# Side-chain changes in a minibinder against a bacterial AMP-binding protein

A phenylalanine on a β-strand was the landmark of the site examined on the target, a bacterial AMP-binding protein. The site also took in neighboring helices and loops.

Target sequence, possibly a single domain: TEVDYPKEKTIVDLFLEQVSKTPEAIAVVFEGEELSYKELDNRSNQLGHYLQDQGVEPDDLVGICLDRSLEMLIGILGILKSGGAYVPIDPEYPKDRIDYMLDDAGIRLVLSIETSVDVIANREDLS

Starting minibinder, 65 residues: SLPSYIELYKLKMEIKALMPGLKIRFGPAFFMDDPEEAAQYLKDNGEINEKEKEELIKAIKKLQQ

Here is the predicted structure of the unmutated complex.
């Protein structure tokens, strides 16, 4: 059963609280690369705004098809900030299989480094 | 809130499964790896009470099964 609080915090709300408390602290480390809370917040905000501009509405599914990287984490948070829900897709799957999965789930937007910038912002396009 | 922290831990587990080797520092967005340490941290910071701490530990351990 759901908890009956007057205003329930989301995962994004909790993240933003930590950004406010310790913006310069390192939030994540992956393969020798680091991002502070502020950096992670800034980059995921840019993506979240872009996704909303692309028509993402609350609870919309947005695919994320990225290799393991800090960009994957930025992508996940950006999707959540847009109000959408992320769906991980293995980039090593054959394209026909990925396309079937997208059609079956009704996913119209997918984050990919190899995707055209016209459709999706990625780590290089969101700076 | 307790449901929010449970959902945050679920997300953390999903992310760590997708990205083995990712090191997540502490904070409300990403809990400490040990459920009891994470719950104690939240209690010490006034985010949850003792009852909620016990419930969070149970919920996290259930997710790990």
């Amino acid at each position: 059963t759901e908890v009956d609080y007057p205003k329930e915090k989301t995962i994004v709300d909790l993240f933003l609280e930590q950004v406010s408390k310790t913006p310069e602290a390192i939030a994540v480390v992956f393969e020798g690369e680091e991002l502070s809370y502020k950096e992670l917040d800034n980059r995921s905000n840019q993506l979240g705004h872009y996704l909303q501009d692309q028509g993402v509405e609350p609870d919309d599914l947005v695919g994320i098809c990225l290799d393991r990287s800090l960009e994957m984490l930025i992508g996940i948070l950006g999707i959540l900030k847009s109000g959408g829900a992320y769906v991980p897709i293995d980039p090593e799957y054959p394209k026909d299989r990925i396309d079937y999965m997208l059609d079956d789930a009704g996913i119209r937007l997918v984050l990919s480094i190899e995707t055209s910038v016209d459709v999706i912002a990625n780590r290089e396009d969101l700076s | 809130s307790l449901p929010s922290y449970i959902e945050l831990y679920k997300l953390k587990m999903e992310i760590k499964a997708l990205m083995p080797g990712l090191k997540i520092r502490f904070g409300p967005a990403f809990f400490m790896d040990d459920p009891e340490e994470a719950a104690q941290y939240l209690k010490d910071n006034g985010e949850i009470n003792e009852k909620e701490k016990e419930e969070l530990i149970k919920a996290i351990k259930k997710l790990q099964q």

All structures and effects on binding were computed with a model rather than measured. Each mutant was made from, and compared with, the best binder so far, called the incumbent. The starting design could not be placed reliably on the target.

## The binder's first helix, first strand and adjoining loops

Mutant 1 changed loop methionine 19 to tryptophan, and the predicted effect was negative. Neither the flexible thioether nor the bulky indole gave a dependable complex, so contacts could not explain the difference.

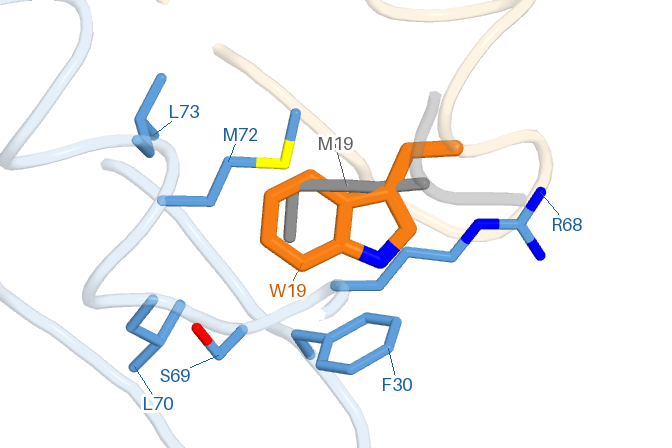
Methionine 19 to tryptophan, with the old side chain in gray, the new in orange, and target residues including Phe30 and Met72 in blue. Dashes in these pictures mark polar contacts in a single prediction; only those that persist from model to model count as bonds in the text.

Mutant 2 combined leucine 18 to glutamine in the helix with glycine 21 to tryptophan in the loop. Its predicted effect was negative. The changes made the helix more polar and the loop bulkier, but the binding mode remained undefined.

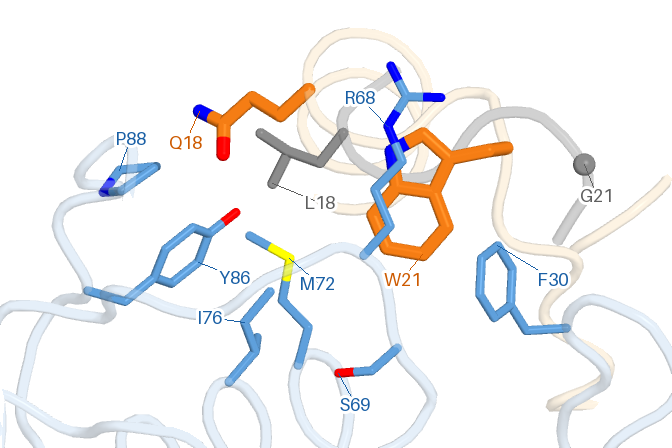
Leucine 18 to glutamine and glycine 21 to tryptophan, with target Phe30, Met72 and Pro88.

Mutant 3 changed glutamate 7 to aspartate and leucine 18 to lysine in the helix, loop leucine 22 to arginine, and strand isoleucine 24 to valine. The prediction was negative. Two hydrophobic side chains became charged, but no trustworthy complex showed whether that mattered.

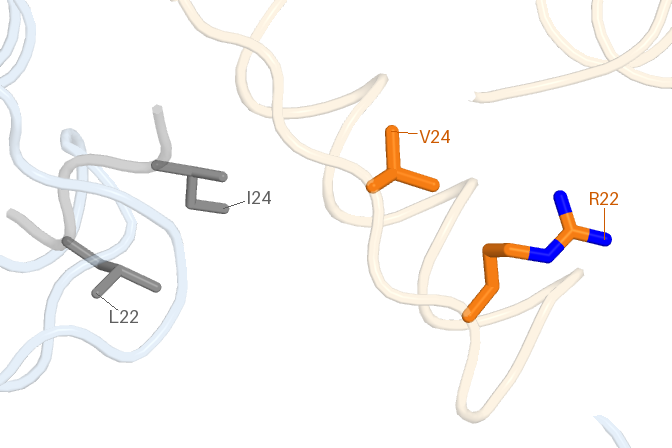
Leucine 22 to arginine and isoleucine 24 to valine, with the old binder superposed on the new pose.

In mutant 4, strand lysine 23 to tyrosine and loop glycine 27 to serine had a negative predicted effect. Placement was still too uncertain to suggest a reason.

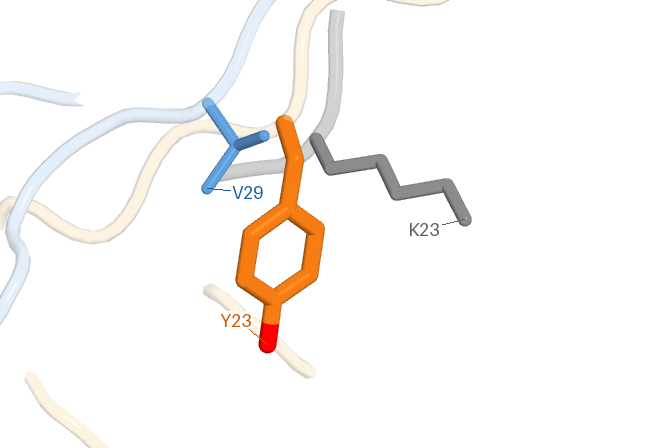
Lysine 23 to tyrosine, beside target Val29.

Mutant 5, methionine 19 to glutamate, gave a negative prediction. A charge may have suited this loop position poorly, although no reliable contacts supported that inference. The starting design remained the incumbent.

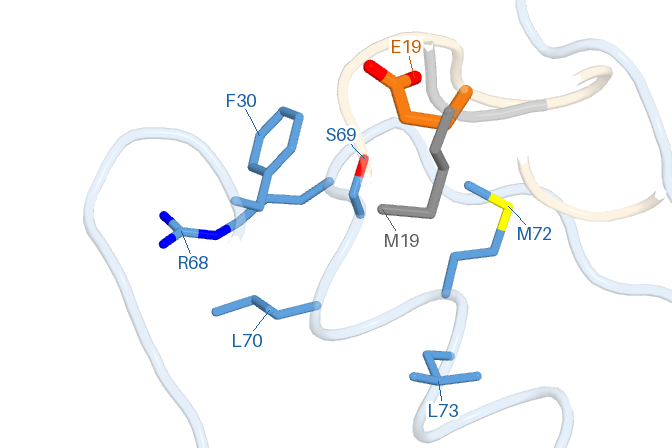
Methionine 19 to glutamate, with target Phe30, Arg68 and Met72.

Mutant 6 paired helix isoleucine 15 to leucine with methionine 19 to leucine. The predicted effect was positive, and it became the incumbent. A defined complex emerged, with binder Leu15 against target Leu73 and Ile76, and binder Leu19 among target Phe30, Arg68, Ser69 and Met72. Leucine's shape probably suited this largely hydrophobic patch, though neither change was tested alone.

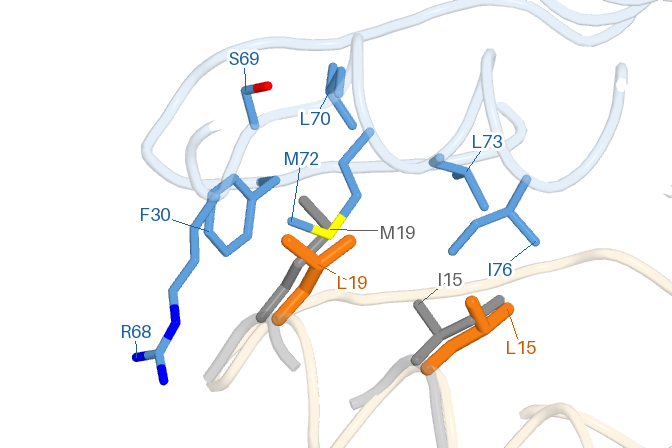
Isoleucine 15 to leucine and methionine 19 to leucine, with target Phe30, Met72, Leu73 and Ile76.

Mutant 7 carried the loop changes proline 20 to valine and phenylalanine 26 to tyrosine, with a strongly negative predicted effect. Binder Pro20 had rested against target Arg68, and binder Phe26 against target Phe15, Leu40 and Leu77. The mutant lacked a reliable placement, perhaps through lost loop rigidity, but the two changes were not separated.

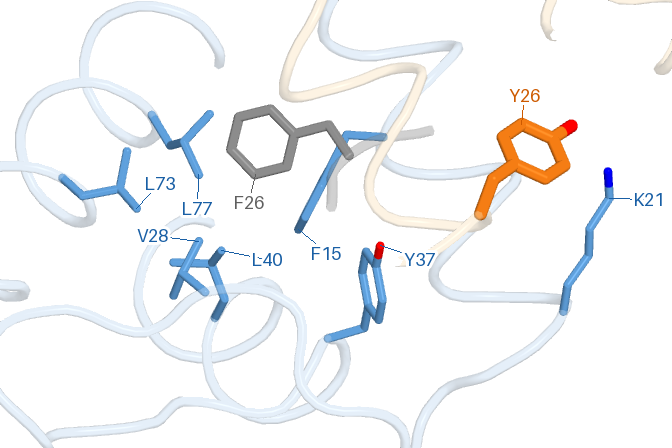
Phenylalanine 26 to tyrosine, superposed on the earlier design's pose, with target Phe15, Leu40 and Leu77.

## The amino-terminal contact and the strand pairing

Mutant 8 changed serine 4 to valine, early in the helix. The predicted effect was positive, and the change was carried forward. Serine had touched target Lys9 and hydrogen-bonded to its backbone, whereas valine lay against target Lys9, Thr10, Ile11 and Leu14. Broader nonpolar packing apparently outweighed the loss of both that bond and binder Leu8's contact with target Leu14.

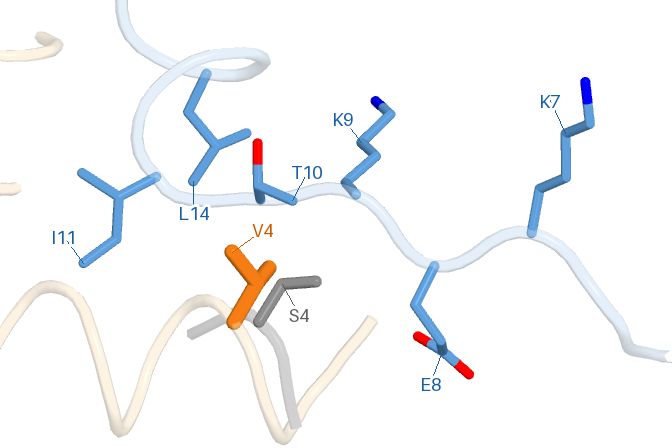
Serine 4 to valine, with target Lys9, Thr10, Ile11 and Leu14.

For mutant 9, lysine 23 to glutamine, the predicted effect was neutral, and the incumbent stood. The strand kept its backbone hydrogen bond to target Val29, which either residue could supply. Glutamine added packing there, while binder Arg25 lost its packing against target Ala27.

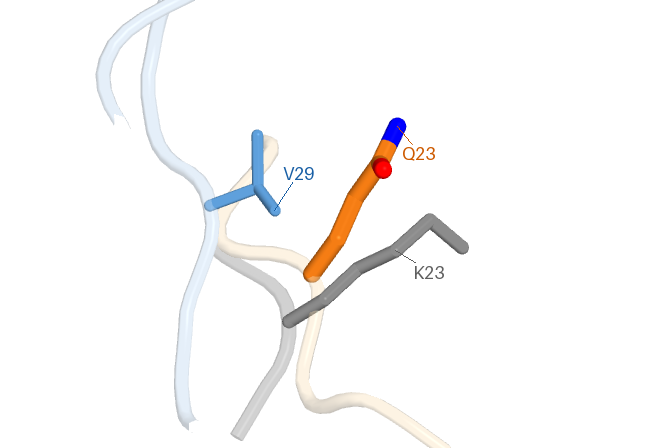
Lysine 23 to glutamine, beside target Val29.

Changing helix glutamate 7 to glutamine in mutant 10 left the prediction essentially unchanged, and the change was not kept. Both side chains leaned on target Ile11, suggesting that the charge mattered little. Binder Arg25 shifted its packing from target Ala27 to Val29.

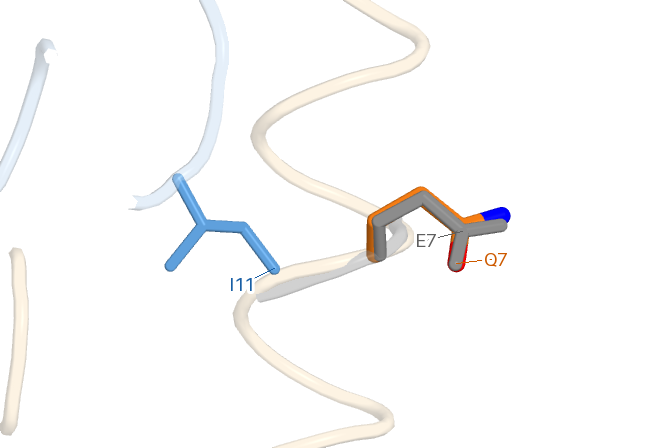
Glutamate 7 to glutamine, beside target Ile11.

## The helical face and the flanks of the strand

Mutant 11 changed tyrosine 5 to aspartate, leucine 15 to isoleucine, arginine 25 to isoleucine and glycine 27 to leucine. The predicted effect was strongly negative. Binder Tyr5 had covered target Leu14, binder Leu15 had met target Leu73 and Ile76, and binder Arg25 had made backbone hydrogen bonds to target Ala27 and Tyr37. Binder Gly27 had been peripheral. No defined complex survived, and a carboxylate facing a hydrophobic surface was one possible cause.

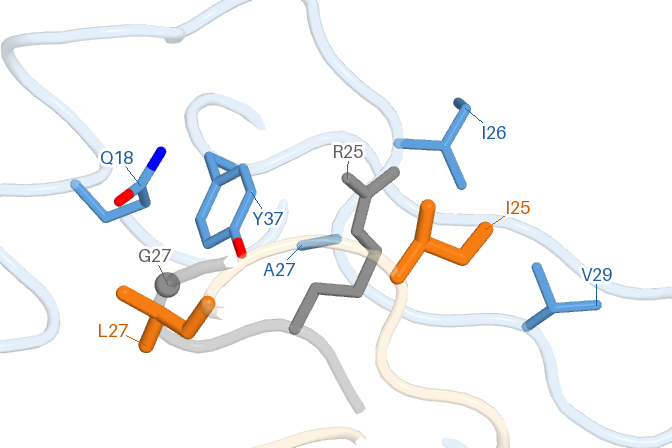
Arginine 25 to isoleucine and glycine 27 to leucine, with target Gln18, Ala27 and Tyr37.

In mutant 12, valine 4 to isoleucine, leucine 8 to phenylalanine, leucine 15 to phenylalanine and phenylalanine 26 to leucine produced a large negative predicted effect. Binder Val4 and Leu8 had shared target Ile11, while binder Leu15 and Phe26 had reached target Leu73 and Phe15, respectively. Placement became unreliable, possibly because the larger helix residues crowded a close-fitting face.

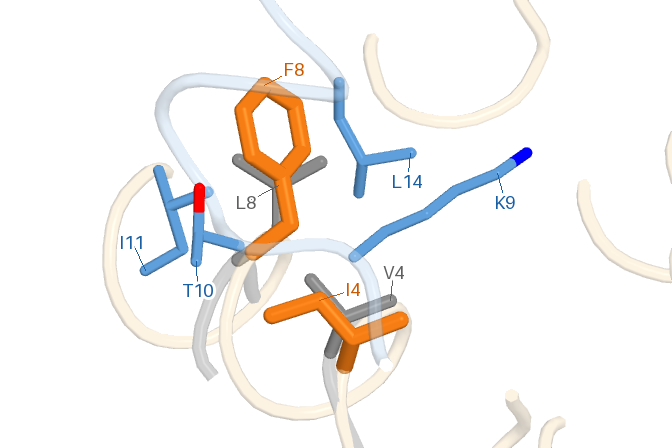
Valine 4 to isoleucine and leucine 8 to phenylalanine, with target Ile11 and Leu14.

Mutant 13 combined valine 4 to threonine, leucine 8 to alanine, leucine 18 to asparagine and leucine 22 to isoleucine. The prediction was sharply negative, with no dependable complex. Binder Leu18 had engaged target Met72 and Pro88, and binder Leu22 had touched target Phe30. Removing hydrophobic surface at position 18 and opposite target Ile11 may have contributed.

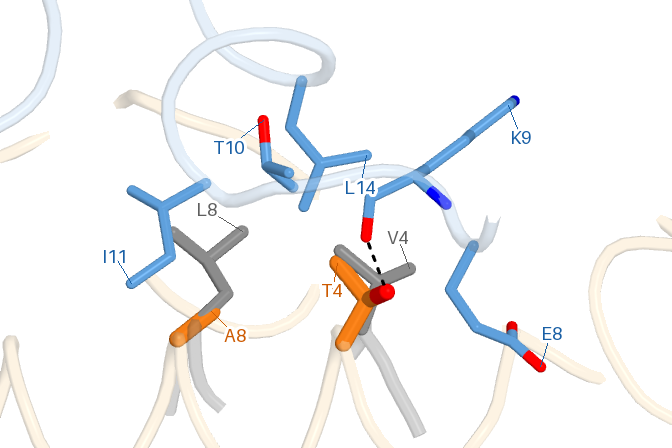
Valine 4 to threonine and leucine 8 to alanine, with target Lys9, Ile11 and Leu14.

Mutant 14 changed leucine 18 to isoleucine, leucine 19 to lysine, proline 20 to leucine and arginine 25 to lysine. Its predicted effect was strongly negative. The original residues had contacted target Met72, Phe30, Arg68 and Ala27, among others, whereas the mutant's position was unresolved. Lysine 19 would have brought a positive charge to a hydrophobic patch beside target Arg68, a plausible but unisolated liability.

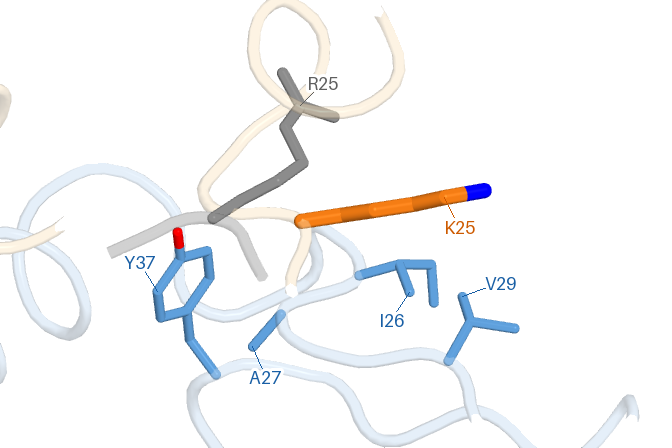
Arginine 25 to lysine, with target Ile26, Ala27, Val29 and Tyr37.

Mutant 15 carried leucine 15 to isoleucine, leucine 19 to methionine, glycine 21 to lysine and arginine 25 to leucine, and the predicted effect was negative. Binder Ile15 only grazed target Leu73 and Ile76, whereas binder Met19 kept leucine's partners and binder Lys21 gained packing against target Phe30. Binder Leu25 preserved the backbone bonds but lost packing against target Ala27. Binder Glu14 and Pro20 also lost their packing against target Tyr86 and Arg68, respectively, suggesting a generally looser fit.

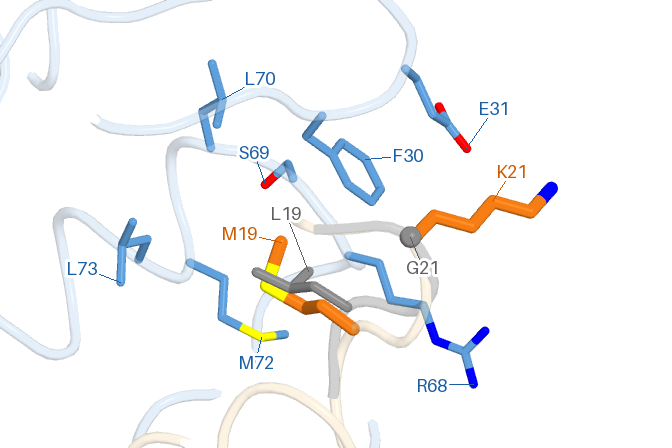
Leucine 19 to methionine and glycine 21 to lysine, with target Phe30, Arg68 and Met72.

## The loops, the helix end and the strand edge

Mutant 16 made four loop changes: leucine 22 to alanine, phenylalanine 26 to tyrosine, methionine 32 to proline and glutamate 47 to tyrosine. The predicted effect was strongly positive, and all four entered the incumbent. Binder Ala22 still reached target Phe30, and the ring at position 26 moved from target Phe15 to Leu14. Position 32 made no persistent target contact before or after, and binder Tyr47 merely brushed target Gln18.

Elsewhere, binder Leu8 regained target Leu14, binder Ile24 met target Val28, and binder Arg25 hydrogen-bonded to the backbone of target Ile26, although binder Leu11 lost target Ile11. The strand may have seated better, but no single change could be credited. Tyrosine 26, also present in mutant 7, was evidently acceptable in this setting.

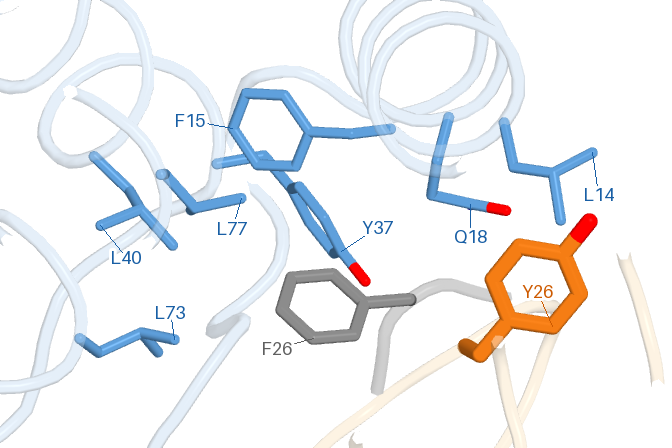
Phenylalanine 26 to tyrosine, with target Leu14, Phe15, Gln18 and Tyr37.

Mutant 17 joined leucine 18 to isoleucine with lysine 23 to glutamine, giving a large negative predicted effect. Position 18 exchanged target Met72 and Pro88 for Leu73 and Ile76, while position 23 kept its backbone bond to target Val29. Binder Ser1 lost its hydrogen bond to target Glu8, and binder Arg25 its packing against target Tyr37. The β-branched isoleucine may have shifted the helix.

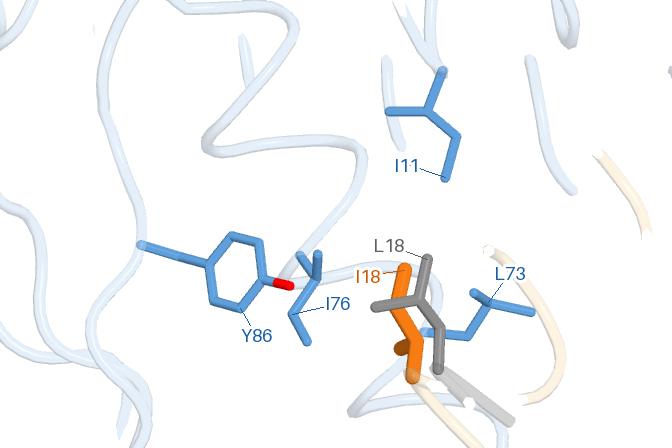
Leucine 18 to isoleucine, with the old binder superposed on the new pose, near target Leu73, Ile76 and Tyr86.

Mutant 18 changed lysine 23 to glutamine alone. The predicted effect was negative, so the incumbent was retained. The backbone bond to target Val29 persisted, but binder Ile24 lost target Val28. A previously neutral change thus carried a cost in this background, and the steeper decline of mutant 17 suggested a further penalty from isoleucine 18.

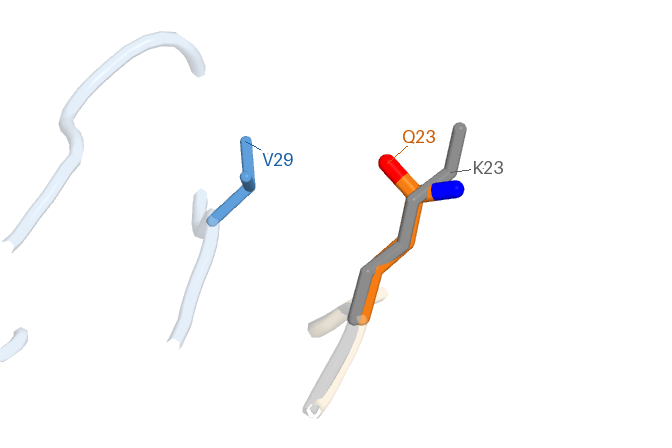
Lysine 23 to glutamine, next to target Val29.

## The interface as a whole

Mutant 16 was the best design overall, with a confidently modelled interface and predicted binding far better than at the start. It combined its four loop changes with the inherited Val4, Leu15 and Leu19.

Final sequence: SLPVYIELYKLKMELKALLPGAKIRYGPAFFPDDPEEAAQYLKDNGYINEKEKEELIKAIKKLQQ

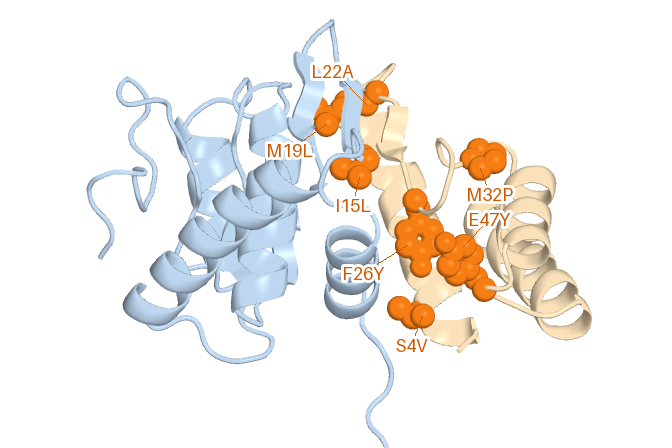
The final complex, with the target in pale blue, the binder in pale orange, and side chains differing from the start as orange spheres.

The predictions favored a closely fitted aliphatic face on the binder. Valine at position 4, against target Ile11 and Leu14, was the only gain traced to a single change. Leucines were favored at 15, 18 and 19, where together they covered target Phe30, Met72, Leu73 and Pro88. The preferred loop set Pro20 against target Arg68 and Ala22 against target Phe30.

They also favored a binder strand paired through the backbones of Lys23 and Arg25 with target Val29 and Ala27. In the best design, hydrophobic Ile24 met target Val28, the long Arg25 side chain bonded to the backbone of target Ile26, and aromatic Tyr5 and Tyr26 rested on target Leu14.

The predictions argued against tryptophan or glutamate at binder position 19 and, in the final background, isoleucine at 18 or glutamine at 23. Less certainly, because the changes came in groups, they disfavored polar residues at 18, isoleucine at 15, phenylalanine at 8 or 15, and replacement of Pro20 or Arg25.